# Leucines Beside Aspartates: A Designed Helical Binder on Pyroglutamyl-Peptidase I

The target is pyroglutamyl-peptidase I from Bacillaceae, an enzyme that removes pyroglutamate from the front end of peptides. The site considered here poses a mixed chemical problem. Greasy strand residues, which favor nonpolar partners, lie beside loops rich in aspartate, which carry negative charge and hold water. A binder must cover the first without paying too much at the second.

The binder is a 68-residue helical miniprotein. Every structure below is a computed model, and computation, not experiment, also decides whether a mutation is said to strengthen, weaken or leave binding alone. Whether any of these designs binds in reality is unknown.

Target sequence: MNVLITGFEPFGGMSQNPSSALVSWAEQEVFPGADVKAMTLPVTYSKCAEPVVETLHRWKPDVVLLFGVAAGRQAVTLERIAVNIEDAPGLTDNDGEAPVDRPVVKDGPDAYFSTLPLRSIMENLHEEGIPAAFSYSAGTYICNTTMYRVLHEAAEHGLPLQAGFIHLPASPDMFPDGSKPTMAPETVQKALRTIMNTIIKKEAAV

Starting binder sequence: MKFSKETREQAYKILEILGDEDYAYENLAQYNDPKVIEIFDKFRSGKMSLEEFFRAMLERLSEIEKSQ

Predicted structure:
Amino acid sequence: MNVLITGFEPFGGMSQNPSSALVSWAEQEVFPGADVKAMTLPVTYSKCAEPVVETLHRWKPDVVLLFGVAAGRQAVTLERIAVNIEDAPGLTDNDGEAPVDRPVVKDGPDAYFSTLPLRSIMENLHEEGIPAAFSYSAGTYICNTTMYRVLHEAAEHGLPLQAGFIHLPASPDMFPDGSKPTMAPETVQKALRTIMNTIIKKEAAV
Amino acid sequence: MKFSKETREQAYKILEILGDEDYAYENLAQYNDPKVIEIFDKFRSGKMSLEEFFRAMLERLSEIEKSQ
Repeated sequence: MNVLITGFEPFGGMSQNPSSALVSWAEQEVFPGADVKAMTLPVTYSKCAEPVVETLHRWKPDVVLLFGVAAGRQAVTLERIAVNIEDAPGLTDNDGEAPVDRPVVKDGPDAYFSTLPLRSIMENLHEEGIPAAFSYSAGTYICNTTMYRVLHEAAEHGLPLQAGFIHLPASPDMFPDGSKPTMAPETVQKALRTIMNTIIKKEAAV
Repeated sequence: MKFSKETREQAYKILEILGDEDYAYENLAQYNDPKVIEIFDKFRSGKMSLEEFFRAMLERLSEIEKSQ
């Protein structure tokens, strides 16, 4: 089974991003039953999905796990839906773009839905004592754009893959004063192992 | 596009509140429309998938908009 794992570069004046730290960790790990490729994506509307889309066609992953940080969330949040809108007035990407009420794909469907086995993932995360919840909005920024574009590419080309977006809480070093909820890197790593084991077990049962 | 900008924006806002059941009911009651509540009840009871819910809500919100 080929699994693509992605995270994002730092943005918004941050020096780090727990999703890129997760990617760096995953590159060095072995996941029995899967071949893993891991990559860090640019935080730009024009380019965020580009490396993923290229990899979908070249390497043909069976599963795509897109990770990003959502500061302020206490749990690993499983994004159920990506919507066809970019709307981030006053919030610039790393190229200085701040789109307002713009479609991700002109004339594309209103939404795409995660194709990951989200209920099994959530159940197994809870069994491991990891806080997890469903999310019905990935926002209308880079994370949503990336999720939408990946699912759109899979649909348009009939790619037999499962894909979705998973938001991580901030890391402790982002808010050392305790001003926002955080999750230890070790817990995030355990969450990824739990997600991978769920996906590998689901593939074996089919 | 099949739906107006206003209808799509209302549907997107509804997605943002689905995680809090009581808050969702509070918001949806403001439409004063039994079918909106019925669609949400089917979703929360598992009789309707998220995709079916989103589509049904878009269609019903569009009908409400056109009746005004």

On the target, the strands contribute Ile81, Val83, Ala111 and Phe113, while the loops contribute Arg80, Asn84, Ile85, Asp101, Asp107, Asp110, Tyr136 and Ser137. The starting binder meets them with helices 1 and 4. From helix 1, Lys5 forms a salt bridge with target Asp101, Glu9 sits near that same aspartate, Arg8 lies against Asp110, and Tyr12 covers Val83 and Ile85 while its side chain hydrogen-bonds to the backbone of Asp110. Leu15 and Leu18 reach Ile81 and Tyr136. From helix 4, Leu50, Glu51 and Phe54 cover the area around Phe113.

Each mutant is compared with the parent, the best design up to that point.

## 1. Phenylalanine in place of Gly19, isoleucine in place of Leu50

This double mutant is predicted to destabilize the complex by a large margin, so the parent stands. In the parent, Gly19, in a loop, only grazes target Tyr136, while Leu50, on helix 4, lies against Arg80, Phe113 and Tyr136. The mutant yields no reliable bound arrangement, so its new contacts cannot be read. One mutation adds a large ring and the other changes the shape of a central side chain; the pair leaves their shares unresolved.

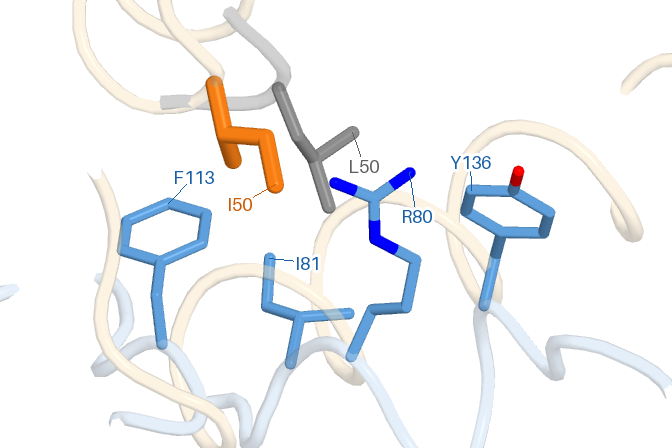
Isoleucine in place of Leu50, laid onto the parent's pose beside target Arg80, Ile81, Phe113 and Tyr136; the old side chain is gray, the new one orange and the target's residues blue. Each close-up shows one of several predicted models, with close polar atoms joined by dashes; a bond that most other predictions lack is treated as absent in the text.

## 2. Leucine in place of Glu9

Computed binding goes up, and by a large margin; leucine at position 9 is carried forward. In the parent, helix 1 places the negative charge of Glu9 close to target Asp101, also negative. Leu9 instead rests its nonpolar side chain against that aspartate, and binder Leu50 gains a contact with target Ile81. The likely reason is the removal of repulsion between like charges.

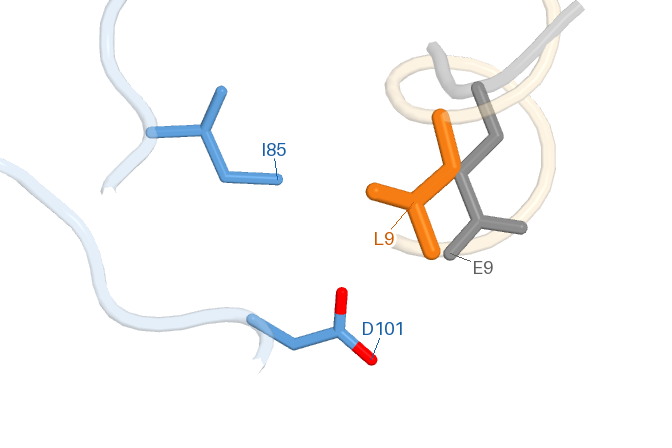
Leucine in place of Glu9, shown with target Ile85 and Asp101.

## 3. Isoleucine in place of Leu15, methionine in place of Phe54

This mutant is predicted to destabilize the complex severely, and the parent is kept. Leu15, on helix 1, covers target Ile81. Phe54, on helix 4, touches Ile81, Asp110, Ala111 and Phe113. With both replaced, the model finds no dependable pose. Methionine lacks the aromatic ring of phenylalanine, and isoleucine has a different shape from leucine; either change could matter, and this mutant cannot separate them.

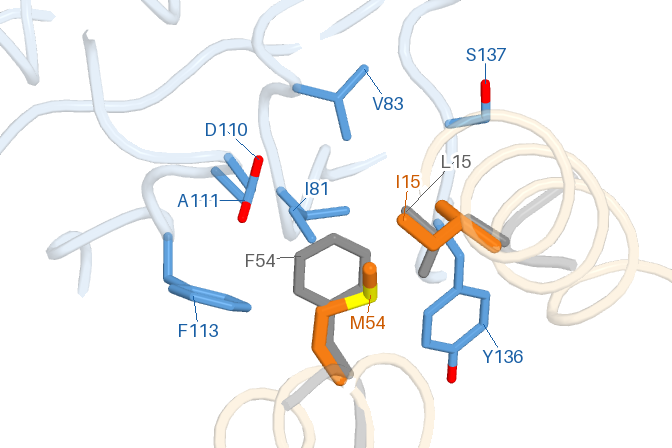
Isoleucine in place of Leu15 and methionine in place of Phe54, laid onto the parent's pose with target Ile81, Val83, Asp110, Ala111, Phe113, Tyr136 and Ser137.

## 4. Alanine in place of Leu15

Here one mutation stands alone, and computed binding goes down sharply; Leu15 remains in the parent. The leucine had covered target Ile81 from helix 1, whereas the alanine mutant gives no trustworthy bound model. Alanine is nonpolar too, but much smaller, so the probable cause is lost nonpolar contact with the strand.

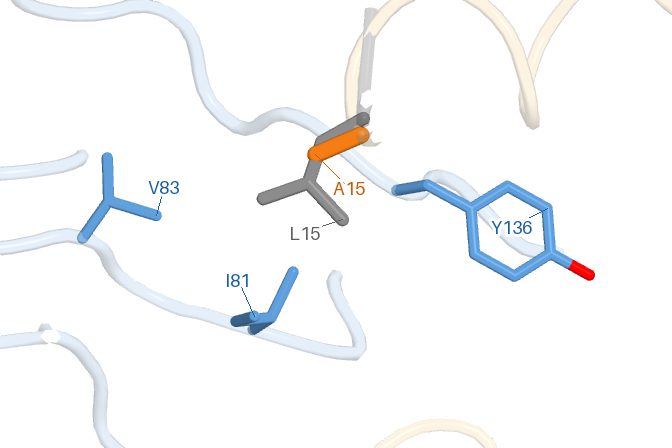
Alanine in place of Leu15, laid onto the parent's pose near target Ile81, Val83 and Tyr136.

## 5. Phenylalanine in place of Leu18

Predicted binding falls a long way, and the parent is unchanged. Leu18 sits toward the end of helix 1, against target Tyr136. Phe18 still meets that tyrosine, so the local contact survives, but binder Leu9 no longer rests on Asp101. The larger ring may shift the helix slightly; the contacts alone do not prove it.

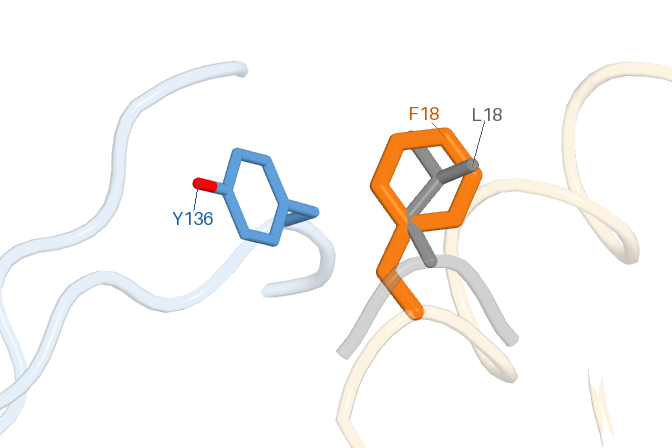
Phenylalanine in place of Leu18, facing target Tyr136.

## 6. Lysine in place of Arg55

Computed binding stays essentially level, and the parent keeps its arginine. Residue 55 is on helix 4 but has no steady contact with the target before or after the mutation. Both side chains are long and positively charged, which plausibly explains why so little changes.

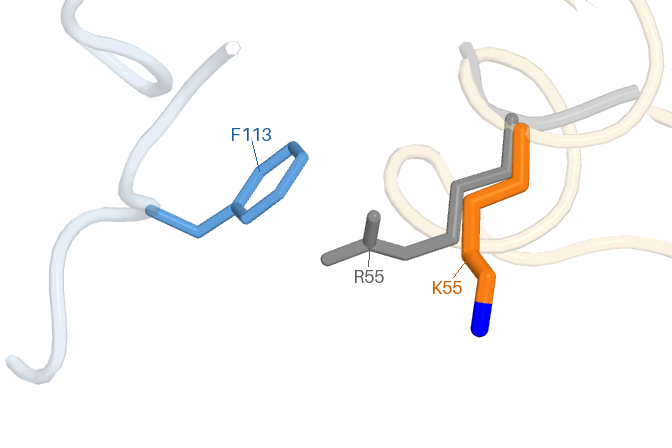
Lysine in place of Arg55, with target Phe113 the nearest residue drawn.

## 7. Leucine in place of Lys5, glutamine in place of Glu51

The double mutant is predicted to stabilize the complex, a plain gain, and both mutations enter the parent. At the start of helix 1, Lys5 had paired its positive charge with target Asp101; Leu5 gives up that salt bridge and makes only slight contact with Ile85 and Asp101. On helix 4, residue 51 lies against target Phe113 both as glutamate and as glutamine. Binder Leu9 also loses its contact with Asp101. The visible contacts therefore shrink while the prediction improves. Glutamine may suit the aromatic Phe113 better because it carries no charge, but the gain belongs to the pair, and neither mutation can claim it.

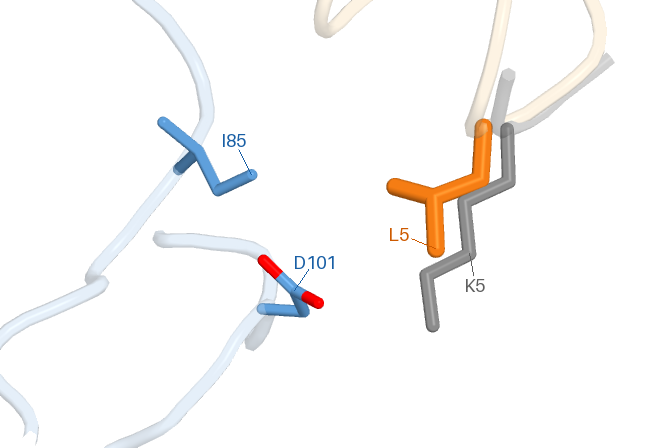
Leucine in place of Lys5, with target Ile85 and Asp101.

## 8. Tryptophan in place of Gln51

Predicted binding drops heavily, and Gln51 stays in the parent. Tryptophan keeps the contact with target Phe113, but its neighbors on helix 4 suffer: Phe54 loses Ile81 and Phe113, and Leu58 loses Asp110. The bulk of the new side chain probably pushes this helix out of its former fit, so a single aromatic contact costs several others.

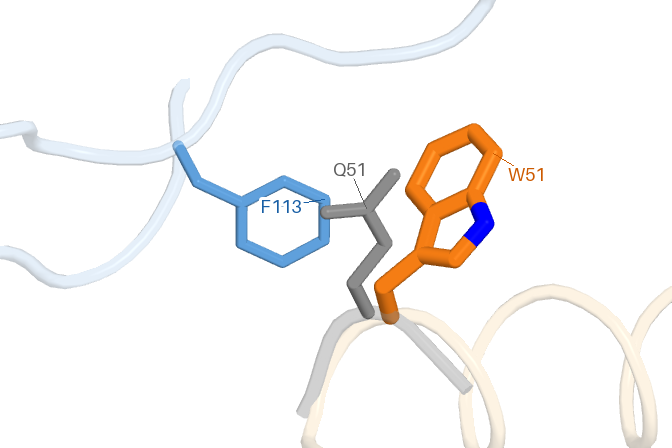
Tryptophan in place of Gln51, beside target Phe113.

## 9. Lysine in place of Leu58

This mutation is predicted to be strongly destabilizing, and the parent retains leucine. In the parent, Leu58, far along helix 4, lies against target Asp110. A positive charge facing an aspartate might look attractive on paper, yet the lysine mutant produces no convincing pose. Lysine is longer than leucine and charged, and this position may have little room for either feature.

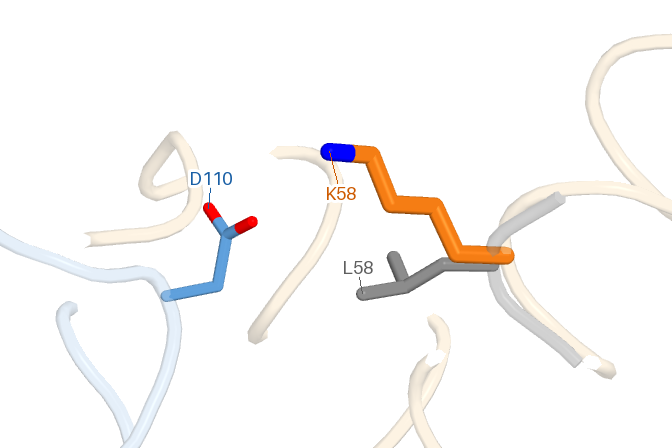
Lysine in place of Leu58, laid onto the parent's pose near target Asp110.

## 10. Phenylalanine in place of Leu58

Computed binding again goes down by a large margin, leaving Leu58 in place. Phe58 does keep the contact with target Asp110, and no other loss stands out. Since phenylalanine is nonpolar, loss of greasy character cannot be the reason here; its greater size is a more likely one.

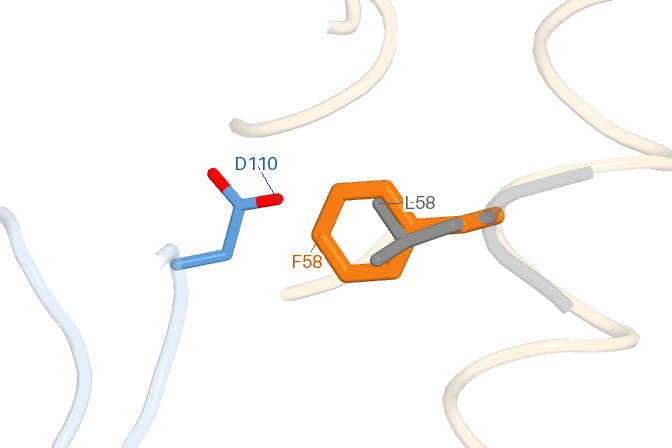
Phenylalanine in place of Leu58, against target Asp110.

## 11. Serine in place of Gly19

The prediction barely moves, and glycine stays in the parent. Gly19, in the loop after helix 1, only brushes target Tyr136. Ser19 adds a hydrogen bond from its side chain to the backbone of that tyrosine. The new bond brings no computed advantage, perhaps because serine must give up hydrogen bonds to water to form it.

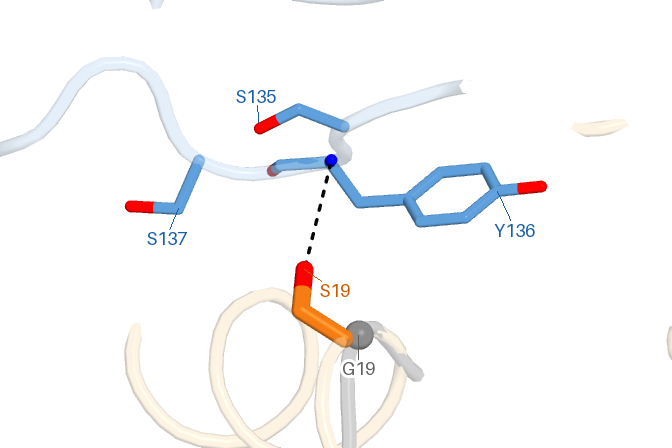
Serine in place of Gly19, near target Ser135, Tyr136 and Ser137.

## 12. Arginine in place of Tyr25

Computed binding goes up plainly, and Arg25 joins the parent. Residue 25 is on helix 2 and has no steady contact with the target, either as tyrosine or as arginine. The mutation trades an aromatic side chain for a positively charged one away from the interface. The contacts do not explain the gain.

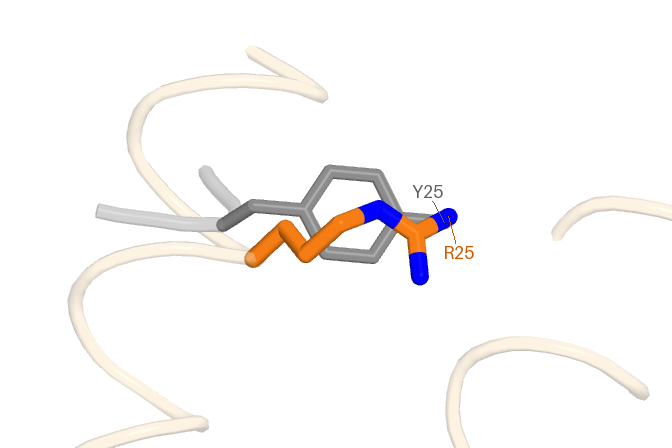
Arginine in place of Tyr25, with no target residue close enough to be drawn.

## 13. Alanine in place of Leu50

This mutant is predicted to bind far more weakly, so the parent keeps Leu50. That leucine, on helix 4, covers target Arg80, Ile81, Phe113 and Tyr136. Ala50 only skims Arg80, Phe113 and Tyr136, and loses Ile81 altogether. The small side chain probably leaves a gap where leucine had filled the space between strand and loop residues.

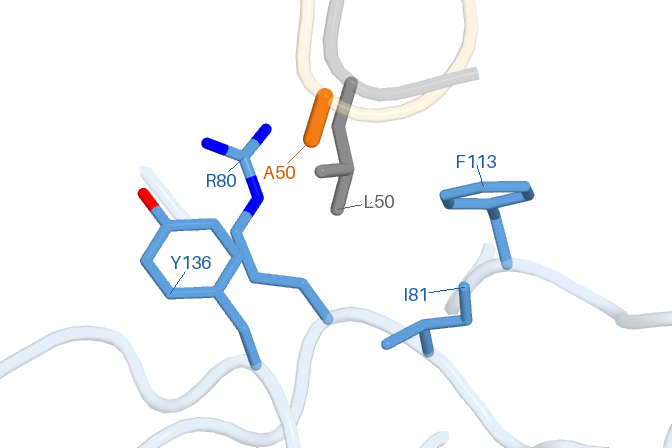
Alanine in place of Leu50, among target Arg80, Ile81, Phe113 and Tyr136.

## 14. Phenylalanine in place of Leu18

The mutation tried earlier is now made in a parent that also carries Leu5, Arg25 and Gln51. It is again predicted to destabilize the complex strongly, and Leu18 stays. Phe18 still lies against target Tyr136, but this time binder Leu50 loses Ile81. In both settings the direct contact holds while one elsewhere disappears, which fits a ring too large for its surroundings.

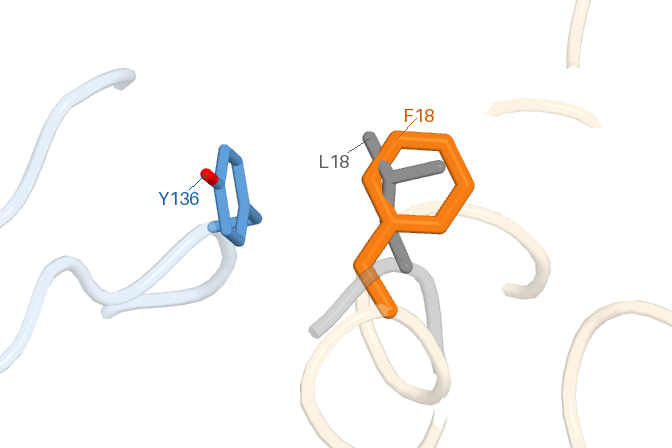
Phenylalanine in place of Leu18, next to target Tyr136, in the later parent.

## 15. Glycine in place of Asn32

Predicted binding is practically unchanged, and asparagine remains. Residue 32 lies in a loop without steady target contact in either form. Glycine removes a polar side chain, but at this distance from the target the interface has little reason to respond.

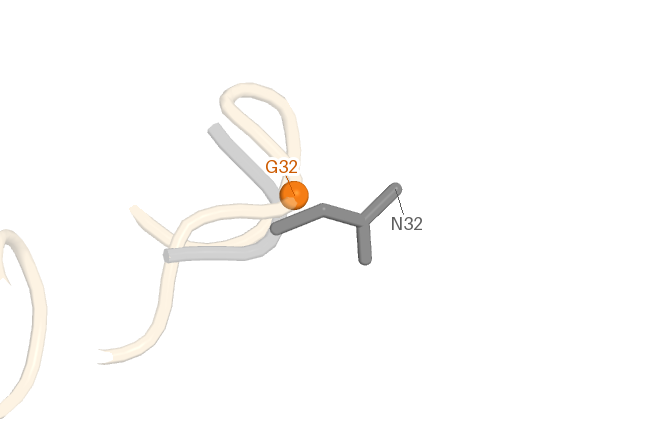
Glycine in place of Asn32, with no target residue near enough to be drawn.

## 16. Valine in place of Ile17

The computed result is much the same as the parent's, which therefore stands. Ile17 is on helix 1 but has no steady contact with the target, and neither does Val17. The two side chains are both nonpolar and differ little in size, so a small effect is unsurprising.

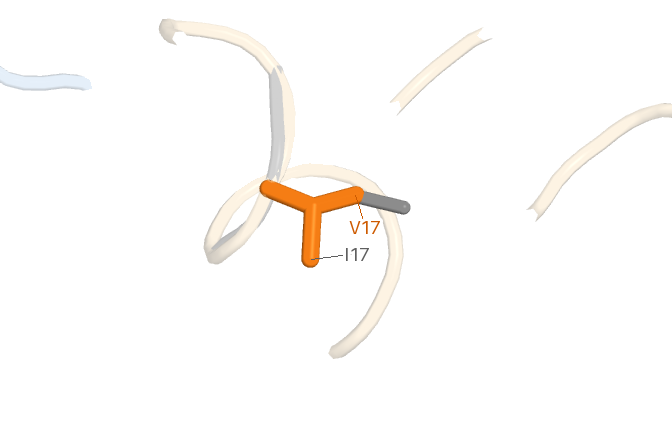
Valine in place of Ile17, with no target residue within drawing distance.

## The final design

The best design overall is the arginine-25 mutant, which carries Leu5, Leu9, Arg25 and Gln51. It is predicted to bind far better than the starting binder, through a confidently modelled interface.

Final binder sequence: MKFSLETRLQAYKILEILGDEDYARENLAQYNDPKVIEIFDKFRSGKMSLQEFFRAMLERLSEIEKSQ

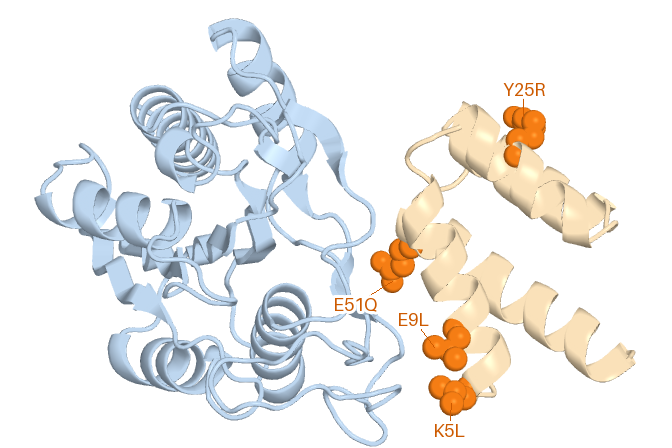
The whole final complex, with the target in pale blue, the binder in pale orange and the side chains that differ from the start as orange spheres.

## What this target wants from a binder

The predictions favor a nonpolar surface built from helices 1 and 4, with polar groups placed sparingly. Leu15 and Leu50 cover target Ile81, and Leu50 also reaches Arg80, Phe113 and Tyr136. Both need more bulk than alanine offers. Isoleucine was tried at each only alongside another mutation, so its own effect is open, as is that of methionine at position 54, where Phe54 spans Ile81, Asp110, Ala111 and Phe113.

Size has an upper limit too. Leucine is favored over phenylalanine at position 18, against Tyr136, and over both phenylalanine and lysine at position 58, against Asp110. At position 51, glutamine is favored over tryptophan beside Phe113; its advantage over glutamate is uncertain, because that change came with Leu5.

Near the target's aspartates, the clearest lesson is to avoid a negative charge at position 9, where leucine is strongly preferred and, in the final model, covers Ile85. A positive charge is not automatically the answer: lysine fails to help at position 58, and the salt bridge from Lys5 is given up in a mutant that improves. Arg8, however, pairs with Asp110 in the final model, and Tyr12 keeps its nonpolar contacts and hydrogen bond; neither was varied.

Away from the contacts, positions 17, 32 and 55 tolerate the modest changes tried, while the benefit of Arg25 remains unexplained.